# Side-chain swaps in a nanobody against a DinB-like protein

The starting design was a 114-residue nanobody (VHH), modelled against helices and an adjoining loop of a DinB-like domain-containing protein from Acidobacteriota. All structures and effects on binding were computed, and none was tested experimentally.

Target sequence, possibly a single domain: MLLFSIEFKWRRDVSEAAYIADELREIHEGNAWHGPSLREALDGITAEQAAARAIESAHSIWEIVGHITGWENVFSLRLEGTQTKAPDEDFPPVHKVSEEDWKQALAELDGTHARLLKVIASLSDAKLDEMIAGTGYSVRYLLHGIVRHHVYHAGQIVLLRKALLSEEPAGD

Starting nanobody: QVQLVESGGGLVQAGGSLRLSCAASGSDKRYYFWGWYRQAPGKQRELVAAIISRGNTGYADSVKGRFTLSRDNAKNTVYLQMNSLKPEDTAVYYCNVDTGDDYWGQGTQVTVSS

In silico complex, binder last:
């Protein structure tokens, strides 16, 4: 098997890490291959809608946003070579329902996303096969996991948005 | 806009302790990341310890158990308590803050003599 043939498929204008960062950017910000991006799914959602339990046994949109933010912080630290525990609160509760706090939560989501992209873009291809301390998986495995994690939760938010925007009869 | 002032570096004998401080000032108060990097001569800069917006901390394996990061929100300051120092900890230590924009301190020298 010729190494040249395999490298030719991956020798575009960008590194593997940069390619994955671009994929994550699209999934978060827009032009995602699969459907609405995370930001598109959140567009126009009010604080009251975000805090609502549209599906009784499911997390609210706001709790899912907090979950994504918390995990992206942890992913960034792990990619930079630290041993970092899972977030203390996997789905942080919403203590106050206000548009100001919702806008702050969205700003935090976007800020942690931007930092995560910078961390990914700083990775060399040689780093991708390194194991992440304390986790049992490689950098490459984590990068693909981050993409899947983002898509998974974007799908949940899309469904919750649809449930909130459907006008169900008042006779629950 | 954020300005960072590092302090607490210096020369110490192996086994000793130092406490680094990074005080932030300016208009931005939302810190998504606040941490310490270090760079020894001829080596790449490495993350030593960081605290993120939700309170999680991360430590490099080489310092875990010896270094402790803490934050004083009232003083807008992060501390790195460095105990059981080794000659291998000799480096310039840089404070880094991310608010959406990336800010770096000027660096403070830590030298650990054998």
């Amino acid at each position: 098997m010729l190494l040249f043939s395999i490298e030719f498929k991956w020798r575009r204008d960008v590194s593997e890490a940069a390619y994955i960062a671009d994929e994550l950017r699209e999934i978060h910000e827009g032009n995602a291959w699969h459907g609405p991006s995370l930001r598109e799914a959140l567009d126009g959602i009010t604080a009251e809608q975000a805090a609502a339990r549209a599906i009784e046994s499911a997390h609210s949109i706001w709790e899912i946003v907090g979950h994504i933010t918390g995990w992206e912080n942890v992913f960034s630290l792990r990619l930079e070579g630290t041993q970092t525990k899972a977030p203390d609160e996997d789905f942080p509760p919403v203590h106050k329902v206000s548009e100001e706090d919702w806008k702050q939560a969205l700003a935090e989501l976007d800020g942690t996303h931007a930092r995560l992209l910078k961390v990914i873009a700083s990775l060399s291809d040689a780093k991708l096969d390194e194991m992440i301390a304390g986790t049992g998986y490689s950098v490459r495995y984590l990068l693909h996991g981050i993409v899947r994690h983002h898509v998974y939760h974007a799908g949940q938010i899309v469904l919750l948005r649809k449930a909130l925007l459907s006008e169900e009869p008042a006779g629950d | 806009q954020v300005q960072l002032v590092e302090s607490g570096g210096g020369l110490v004998q192996a086994g000793g302790s130092l406490r680094l401080s990074c005080a932030a000032s300016g208009s931005d108060k939302r810190y998504y990341f606040w941490g310490w990097y270090r760079q020894a001569p001829g080596k790449q800069r490495e993350l030593v310890a960081a605290i993120i917006s939700r309170g999680n901390t991360g430590y490099a394996d080489s310092v875990k158990g010896r270094f402790t990061l803490s934050r004083d929100n009232a003083k807008n300051t992060v501390y790195l308590q460095m105990n059981s120092l080794k000659p291998e900890d000799t480096a310039v230590y840089y404070c880094n803050v991310d608010t959406g924009d990336d800010y770096w301190g000027q660096g403070t020298q830590v030298t650990v003599s054998s």

Numbering runs sequentially along each chain and follows no antibody scheme. Nanobody CDR1 lay against the target helix bearing Glu108 and Arg115, where Asp98 of CDR3 formed salt bridges with target Arg115 and Lys118. CDR2 covered target Asn73 and Leu77 and followed the loop from Gln83 to Lys85, while framework residues Tyr37, Leu47, Asp61 and Lys64 together engaged target Glu80, Thr82 and Gln83.

Every swap was in the nanobody. Each variant was built on, and compared with, the best design up to that point, called the template.

## Tyr32Ile

Predicted affinity improved with Tyr32Ile, and the variant became the template. In CDR1, tyrosine had hydrogen-bonded to the backbone of target Ala107 and rested against Glu108 and Gly111. Isoleucine lay against target Gly111 and Thr112. Glycine leaves a helix surface open, which may suit a compact hydrophobic partner.

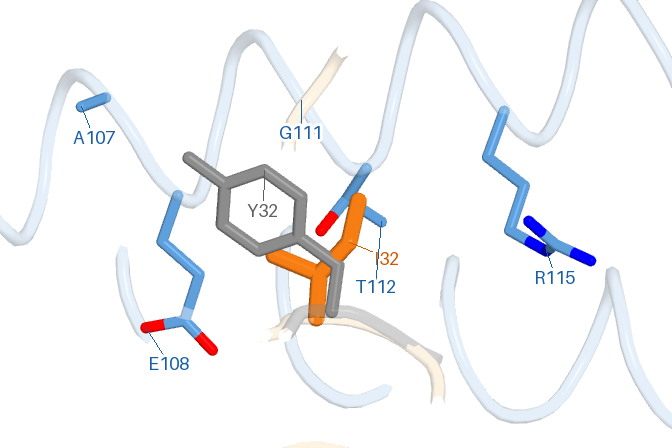
Tyr32Ile beside target Ala107, Glu108, Gly111 and Thr112, with the old side chain gray, the new one orange and target residues blue. Throughout, dashed lines are the polar contacts of just the one model drawn; only those that persist from model to model count as bonds in the text.

## Tyr59Arg

Tyr59Arg destabilized the modelled complex and was dropped. This CDR2 position lost its backbone-to-backbone hydrogen bond with target Gln83, and arginine only grazed the loop. The salt bridge between nanobody Asp98 and target Lys118 also disappeared, suggesting a disturbance beyond the swapped site.

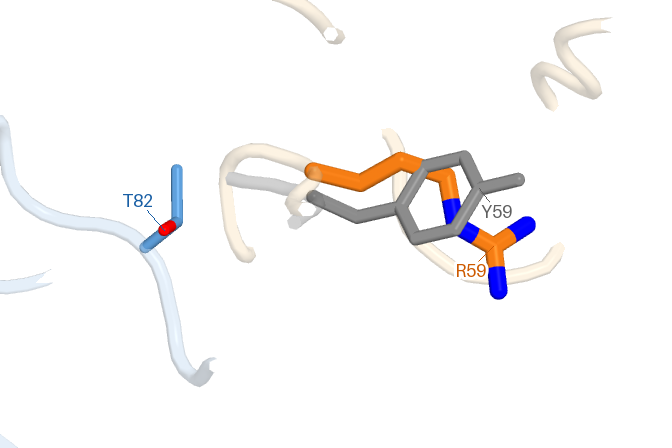
Tyr59Arg near target Thr82.

## Gly58Lys and Asp102Gly

When Gly58Lys and Asp102Gly were introduced, the predicted complex was far weaker, and the template stood. Gly58 in CDR2 had lightly contacted target Leu77 and Thr82 to Thr84, while Asp102 in CDR3 had paired with target Arg115. The variant could not be placed reliably. Crowding by lysine, the lost charge or both could have been responsible.

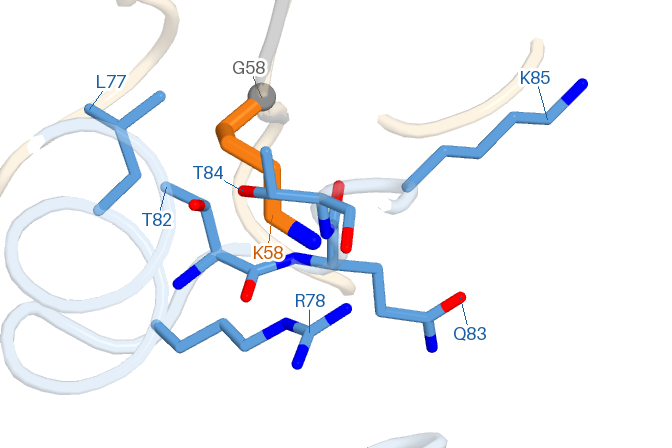
Gly58Lys laid onto the template's pose, with target Leu77, Arg78 and Thr82 to Lys85.

## Asp98Glu

Under Asp98Glu, the computed interface became much weaker, so aspartate stayed. Glutamate still bridged to target Arg115 and Lys118, but Arg115 lost its hydrogen bond with nanobody Asn96 and its salt bridge with nanobody Asp102. The extra methylene may have upset this network despite conserving the charge.

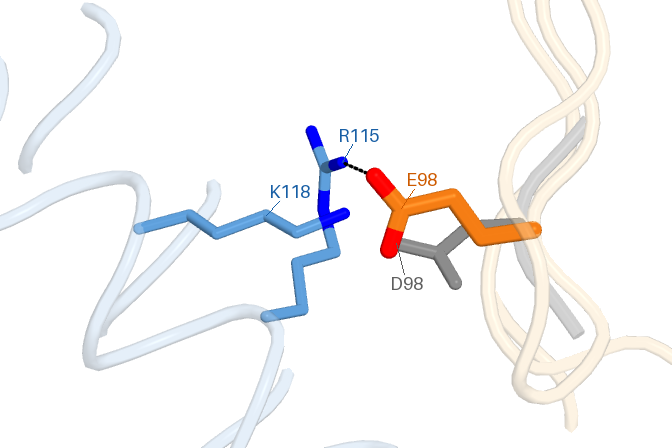
Asp98Glu with target Arg115 and Lys118.

## Phe33Leu

Predicted affinity fell sharply with Phe33Leu, which was discarded. The CDR1 phenylalanine had leaned on target Leu77 and Arg115, spanning two helices, and with leucine no dependable binding arrangement emerged. Hydrophobicity alone seemed insufficient without the ring's reach or flat face.

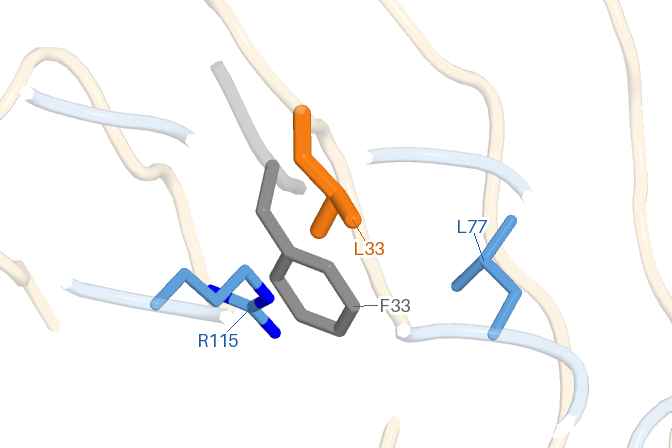
Phe33Leu with target Leu77 and Arg115.

## Tyr59Phe

Tyr59Phe left the modelled complex essentially unchanged, and the template kept tyrosine. Phenylalanine preserved the main-chain hydrogen bond with target Gln83, suggesting that the tyrosine hydroxyl contributed little.

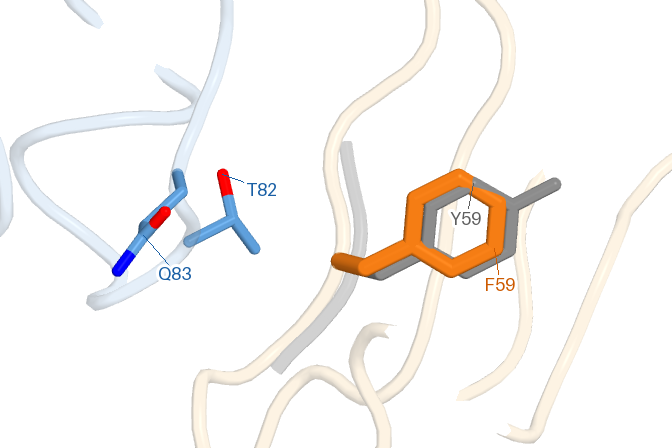
Tyr59Phe beside target Thr82 and Gln83.

## Asp102Asn

When Asp102Asn was introduced, the predicted complex was weaker, and the swap was not kept. A salt bridge with target Arg115 dwindled to a marginal contact. Because asparagine is similar in size but neutral, the charge probably mattered in this template.

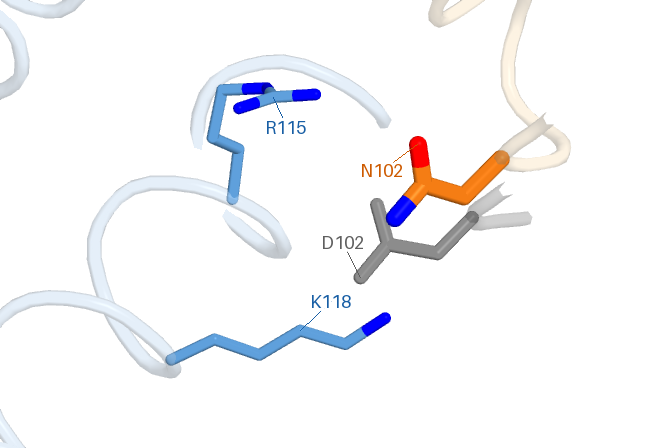
Asp102Asn near target Arg115 and Lys118.

## Phe33Gly and Gly58Leu

Under Phe33Gly and Gly58Leu, the computed interface became far weaker, and neither was adopted. The pair removed the ring that met target Leu77 and Arg115 and added bulk beside the target loop. No credible placement was found, and the two effects could not be separated.

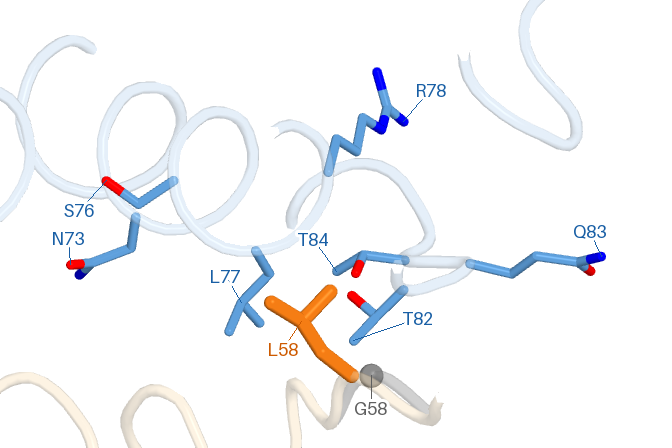
Gly58Leu laid onto the template's pose, with target Leu77 and Thr82 to Thr84.

## Ile52Thr

Predicted affinity rose greatly with Ile52Thr, which entered the template. Threonine kept this CDR2 position against target Asn73 and Leu77 and added a hydrogen bond to Asn73, whose amide probably favored a polar neighbor. Nanobody Arg54 and Asn56 gained contacts with target Thr69 and Val74, respectively. The gain came even though nanobody Phe33 lost contact with target Leu77, and nanobody Asn56 lost its bonds to the target backbone at Lys85 and Ala86.

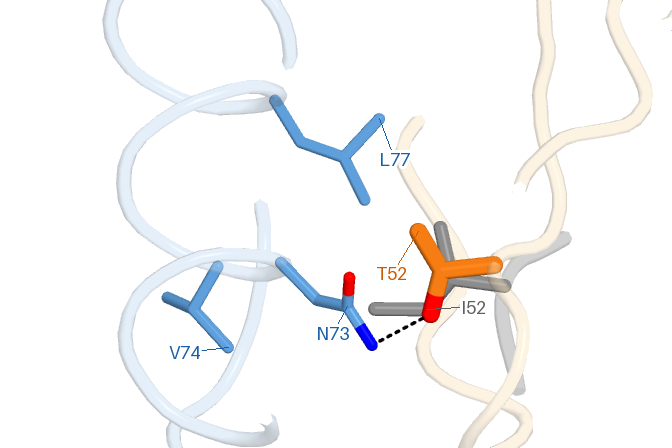
Ile52Thr with target Asn73, Val74 and Leu77.

## Thr57Ile

Thr57Ile stabilized the modelled complex and was carried forward. The CDR2 threonine had only skimmed the target, whereas the isoleucine backbone hydrogen-bonded to target Thr84. Nanobody Asn56 regained its bond to the backbone of target Lys85, and nanobody Ile32 reached target Arg115. The side chain may have acted indirectly, by settling CDR2 against the loop.

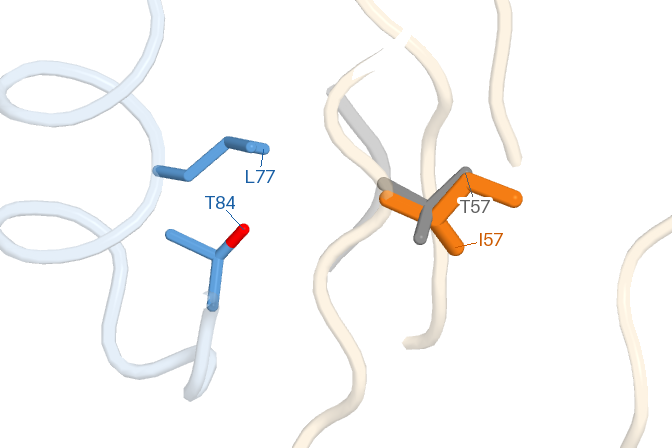
Thr57Ile near target Leu77 and Thr84.

## Asn56Ser and Asp98Leu

When Asn56Ser and Asp98Leu were introduced, the predicted complex was much weaker, and both were dropped. Serine bonded to the backbone of target Lys85 and Ala86 but gave up contact with Val74. Leucine lay against target Gly111 and Arg115, without the salt bridges to Arg115 and Lys118. Despite gains elsewhere, nanobody Ile32 lost contacts and nanobody Tyr37 lost its bond to target Arg115. Neither swap could be blamed alone.

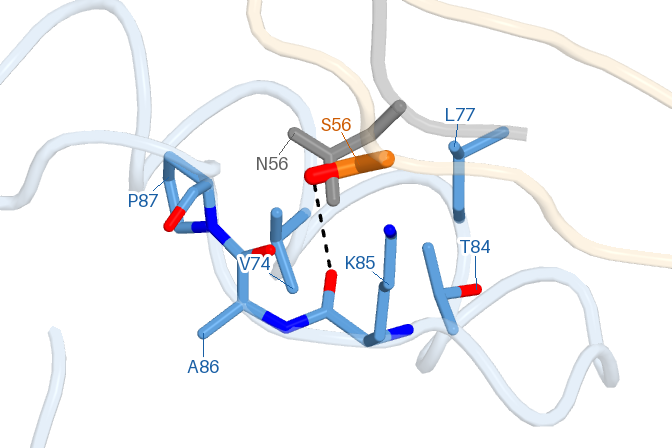
Asn56Ser with target Val74, Lys85 and Ala86.

## Ile57Gly and Asp102Gly

Under Ile57Gly and Asp102Gly, the computed interface became weaker, leaving the template as it was. Position 57 lost its backbone bond to target Thr84, and position 102 its salt bridges with target Arg115 and Lys118. Nanobody Lys64 also released target Gln83. Added flexibility and lost charge were both plausible causes.

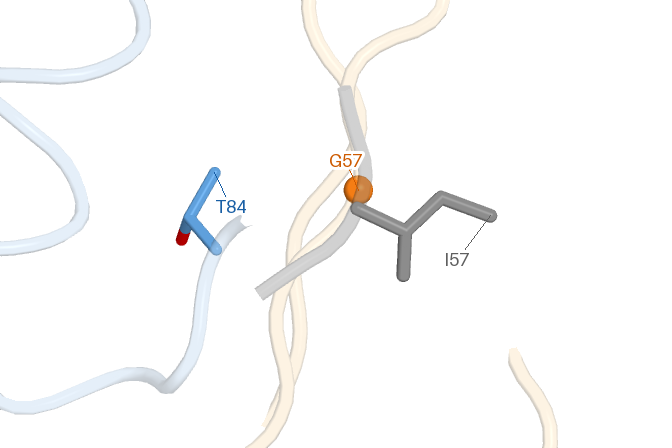
Ile57Gly beside target Thr84.

## Tyr59Gln

Predicted affinity was roughly retained with Tyr59Gln, which was not adopted. Glutamine maintained the backbone pairing with target Gln83, although nanobody Asn56 and Ile57 lost bonds to the same loop. Across the arginine, phenylalanine and glutamine variants, the outcome appeared to follow that pairing more than the presence of a ring.

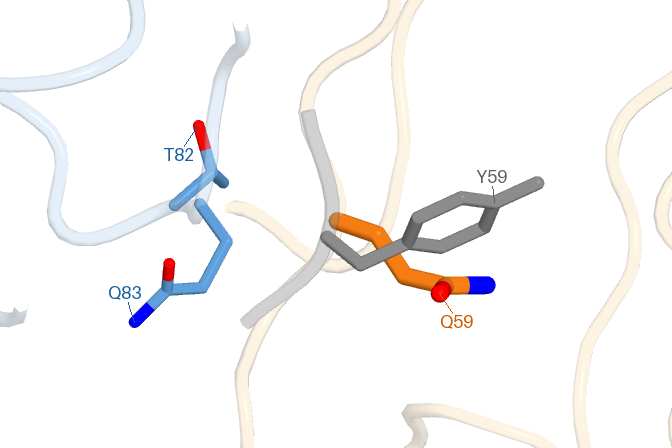
Tyr59Gln beside target Thr82 and Gln83.

## Arg54Asn and Asp98Trp

Arg54Asn and Asp98Trp together stabilized the modelled complex, and both joined the template. In CDR2, asparagine exchanged a salt bridge with target Glu108 for hydrogen bonds to target Asn73 and the Gly70 backbone. Tryptophan gave up the salt bridges to target Arg115 and Lys118, instead lying against both residues and Ala114 and bonding to the backbone of target Gly111.

A broad indole can cover the long side chains of arginine and lysine, which may have offset the lost charge, but neither swap was tested alone. The pair prevailed even though nanobody Thr52 lost its hydrogen bond to target Asn73.

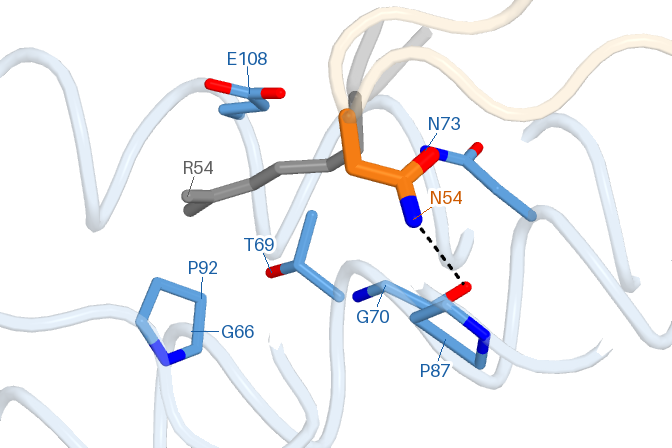
Arg54Asn with target Thr69, Gly70, Asn73 and Glu108.

## Ser53Asn and Gly58Arg

When Ser53Asn and Gly58Arg were introduced, the predicted complex was far weaker, and both were discarded. The CDR2 serine had hydrogen-bonded to target Asn73 and Glu108, while the glycine had sat beside the target loop. As with the other variants that enlarged position 58, the binding geometry was uncertain. Crowding was a plausible common cause, although each carried a second swap.

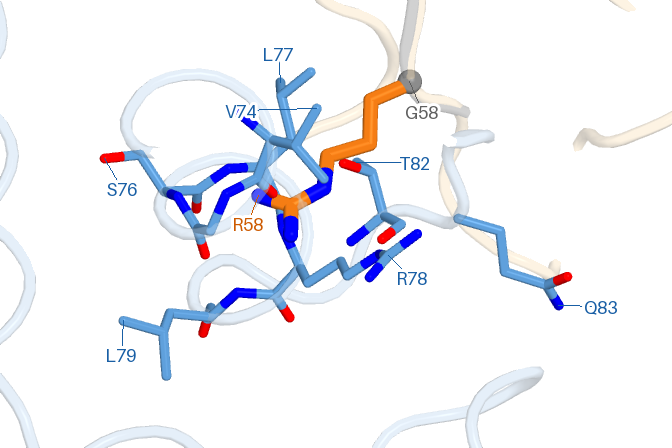
Gly58Arg laid onto the template's pose, with target Val74 to Leu79, Thr82 and Gln83.

## Ala50Thr

Under Ala50Thr, the computed interface became much weaker, so alanine remained. This CDR2 residue had made only glancing contact with target Leu77, and the variant yielded no trustworthy placement. The contacts did not explain so large an effect, though a branched side chain may have lacked room.

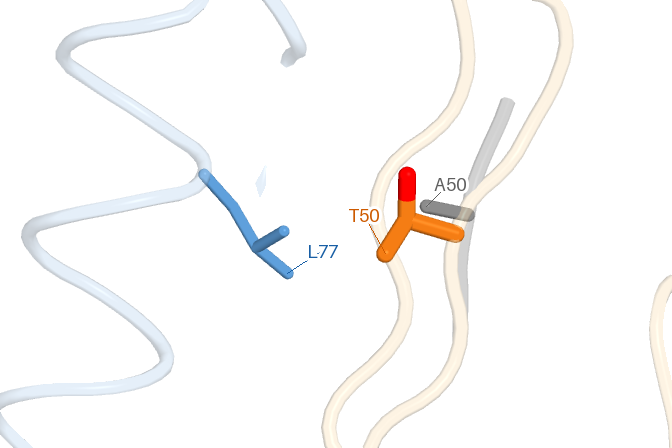
Ala50Thr near target Leu77.

## Lys29Ala and Ser53Asp

Predicted affinity diminished with Lys29Ala and Ser53Asp, and neither was kept. Position 29 in CDR1 had no persistent target contact before or after. Aspartate at 53 forfeited the hydrogen bonds to target Asn73 and Glu108 and brought a negative charge close to that glutamate, making repulsion the likeliest explanation, although the swap was not isolated.

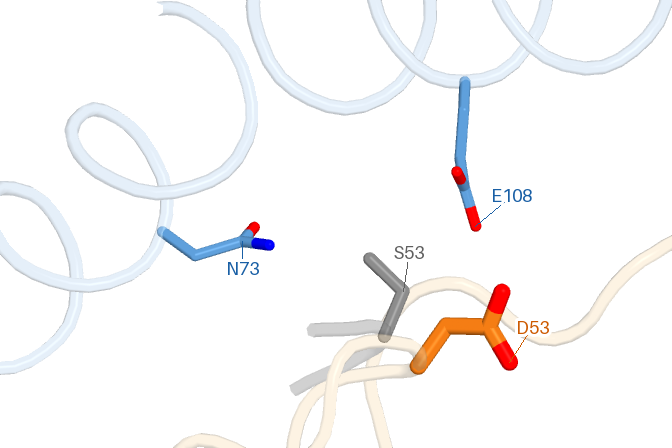
Ser53Asp with target Asn73 and Glu108.

## Asp102Pro

Asp102Pro left the modelled complex about as stable as before, and the template kept aspartate. The salt bridge with target Lys118 disappeared, and nanobody Tyr37 gained contact with target Glu80 while losing its bond to Arg115. In this template Asp102 no longer paired with target Arg115, perhaps explaining why removing its charge cost less than it had with Asp102Asn.

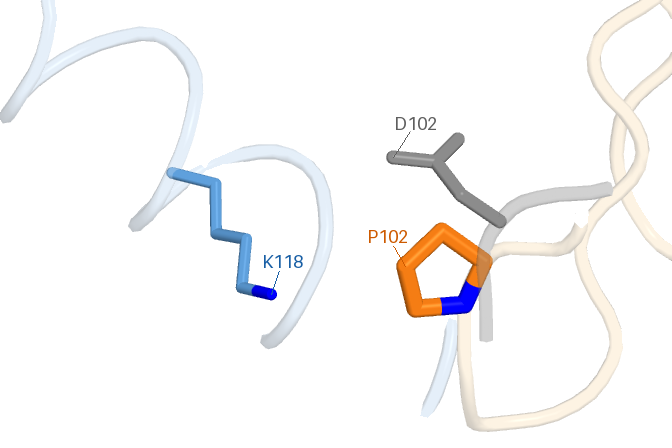
Asp102Pro near target Lys118.

## The final design

The best design combined Tyr32Ile, Ile52Thr, Arg54Asn, Thr57Ile and Asp98Trp. It was predicted to bind far better than the starting nanobody, and its interface was modelled with confidence.

Final sequence: QVQLVESGGGLVQAGGSLRLSCAASGSDKRYIFWGWYRQAPGKQRELVAAITSNGNIGYADSVKGRFTLSRDNAKNTVYLQMNSLKPEDTAVYYCNVWTGDDYWGQGTQVTVSS

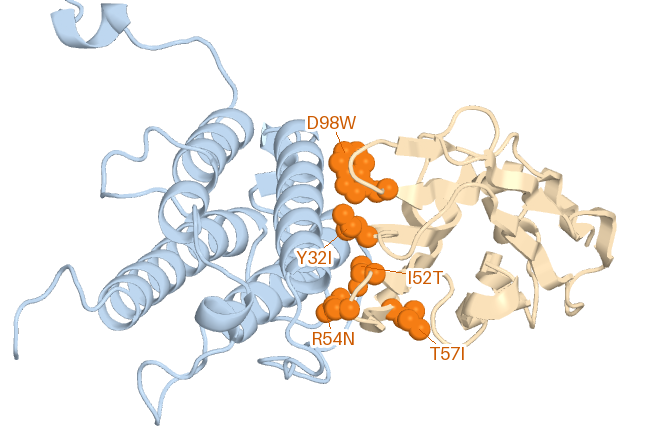
The whole final complex, with the target pale blue, the nanobody pale orange and side chains that differ from the start as orange spheres.

## What the predictions favored

Along the target helix from Glu108 to Lys118, the predictions favored a compact hydrophobic residue at nanobody position 32 and phenylalanine at 33. Tryptophan at 98 was favored together with asparagine at 54. Around target Gly70, Asn73 and Leu77, the preferred CDR2 residues were short, neutral and polar: Thr52, Ser53 and Asn54.

The target loop was held largely by hydrogen bonds involving backbone atoms, through nanobody Asn56, Ile57 and position 59, where tyrosine, phenylalanine and glutamine served about equally. Framework Tyr37, Leu47, Asp61 and Lys64 completed the interface but were never varied.

The predictions disfavored threonine at nanobody position 50, arginine at 59, glutamate at 98, a smaller residue at 33, and neutralizing Asp102 while it paired with target Arg115. On the less direct evidence of double swaps, they also favored keeping glycine at 58 and avoiding a negative charge at 53, next to target Glu108.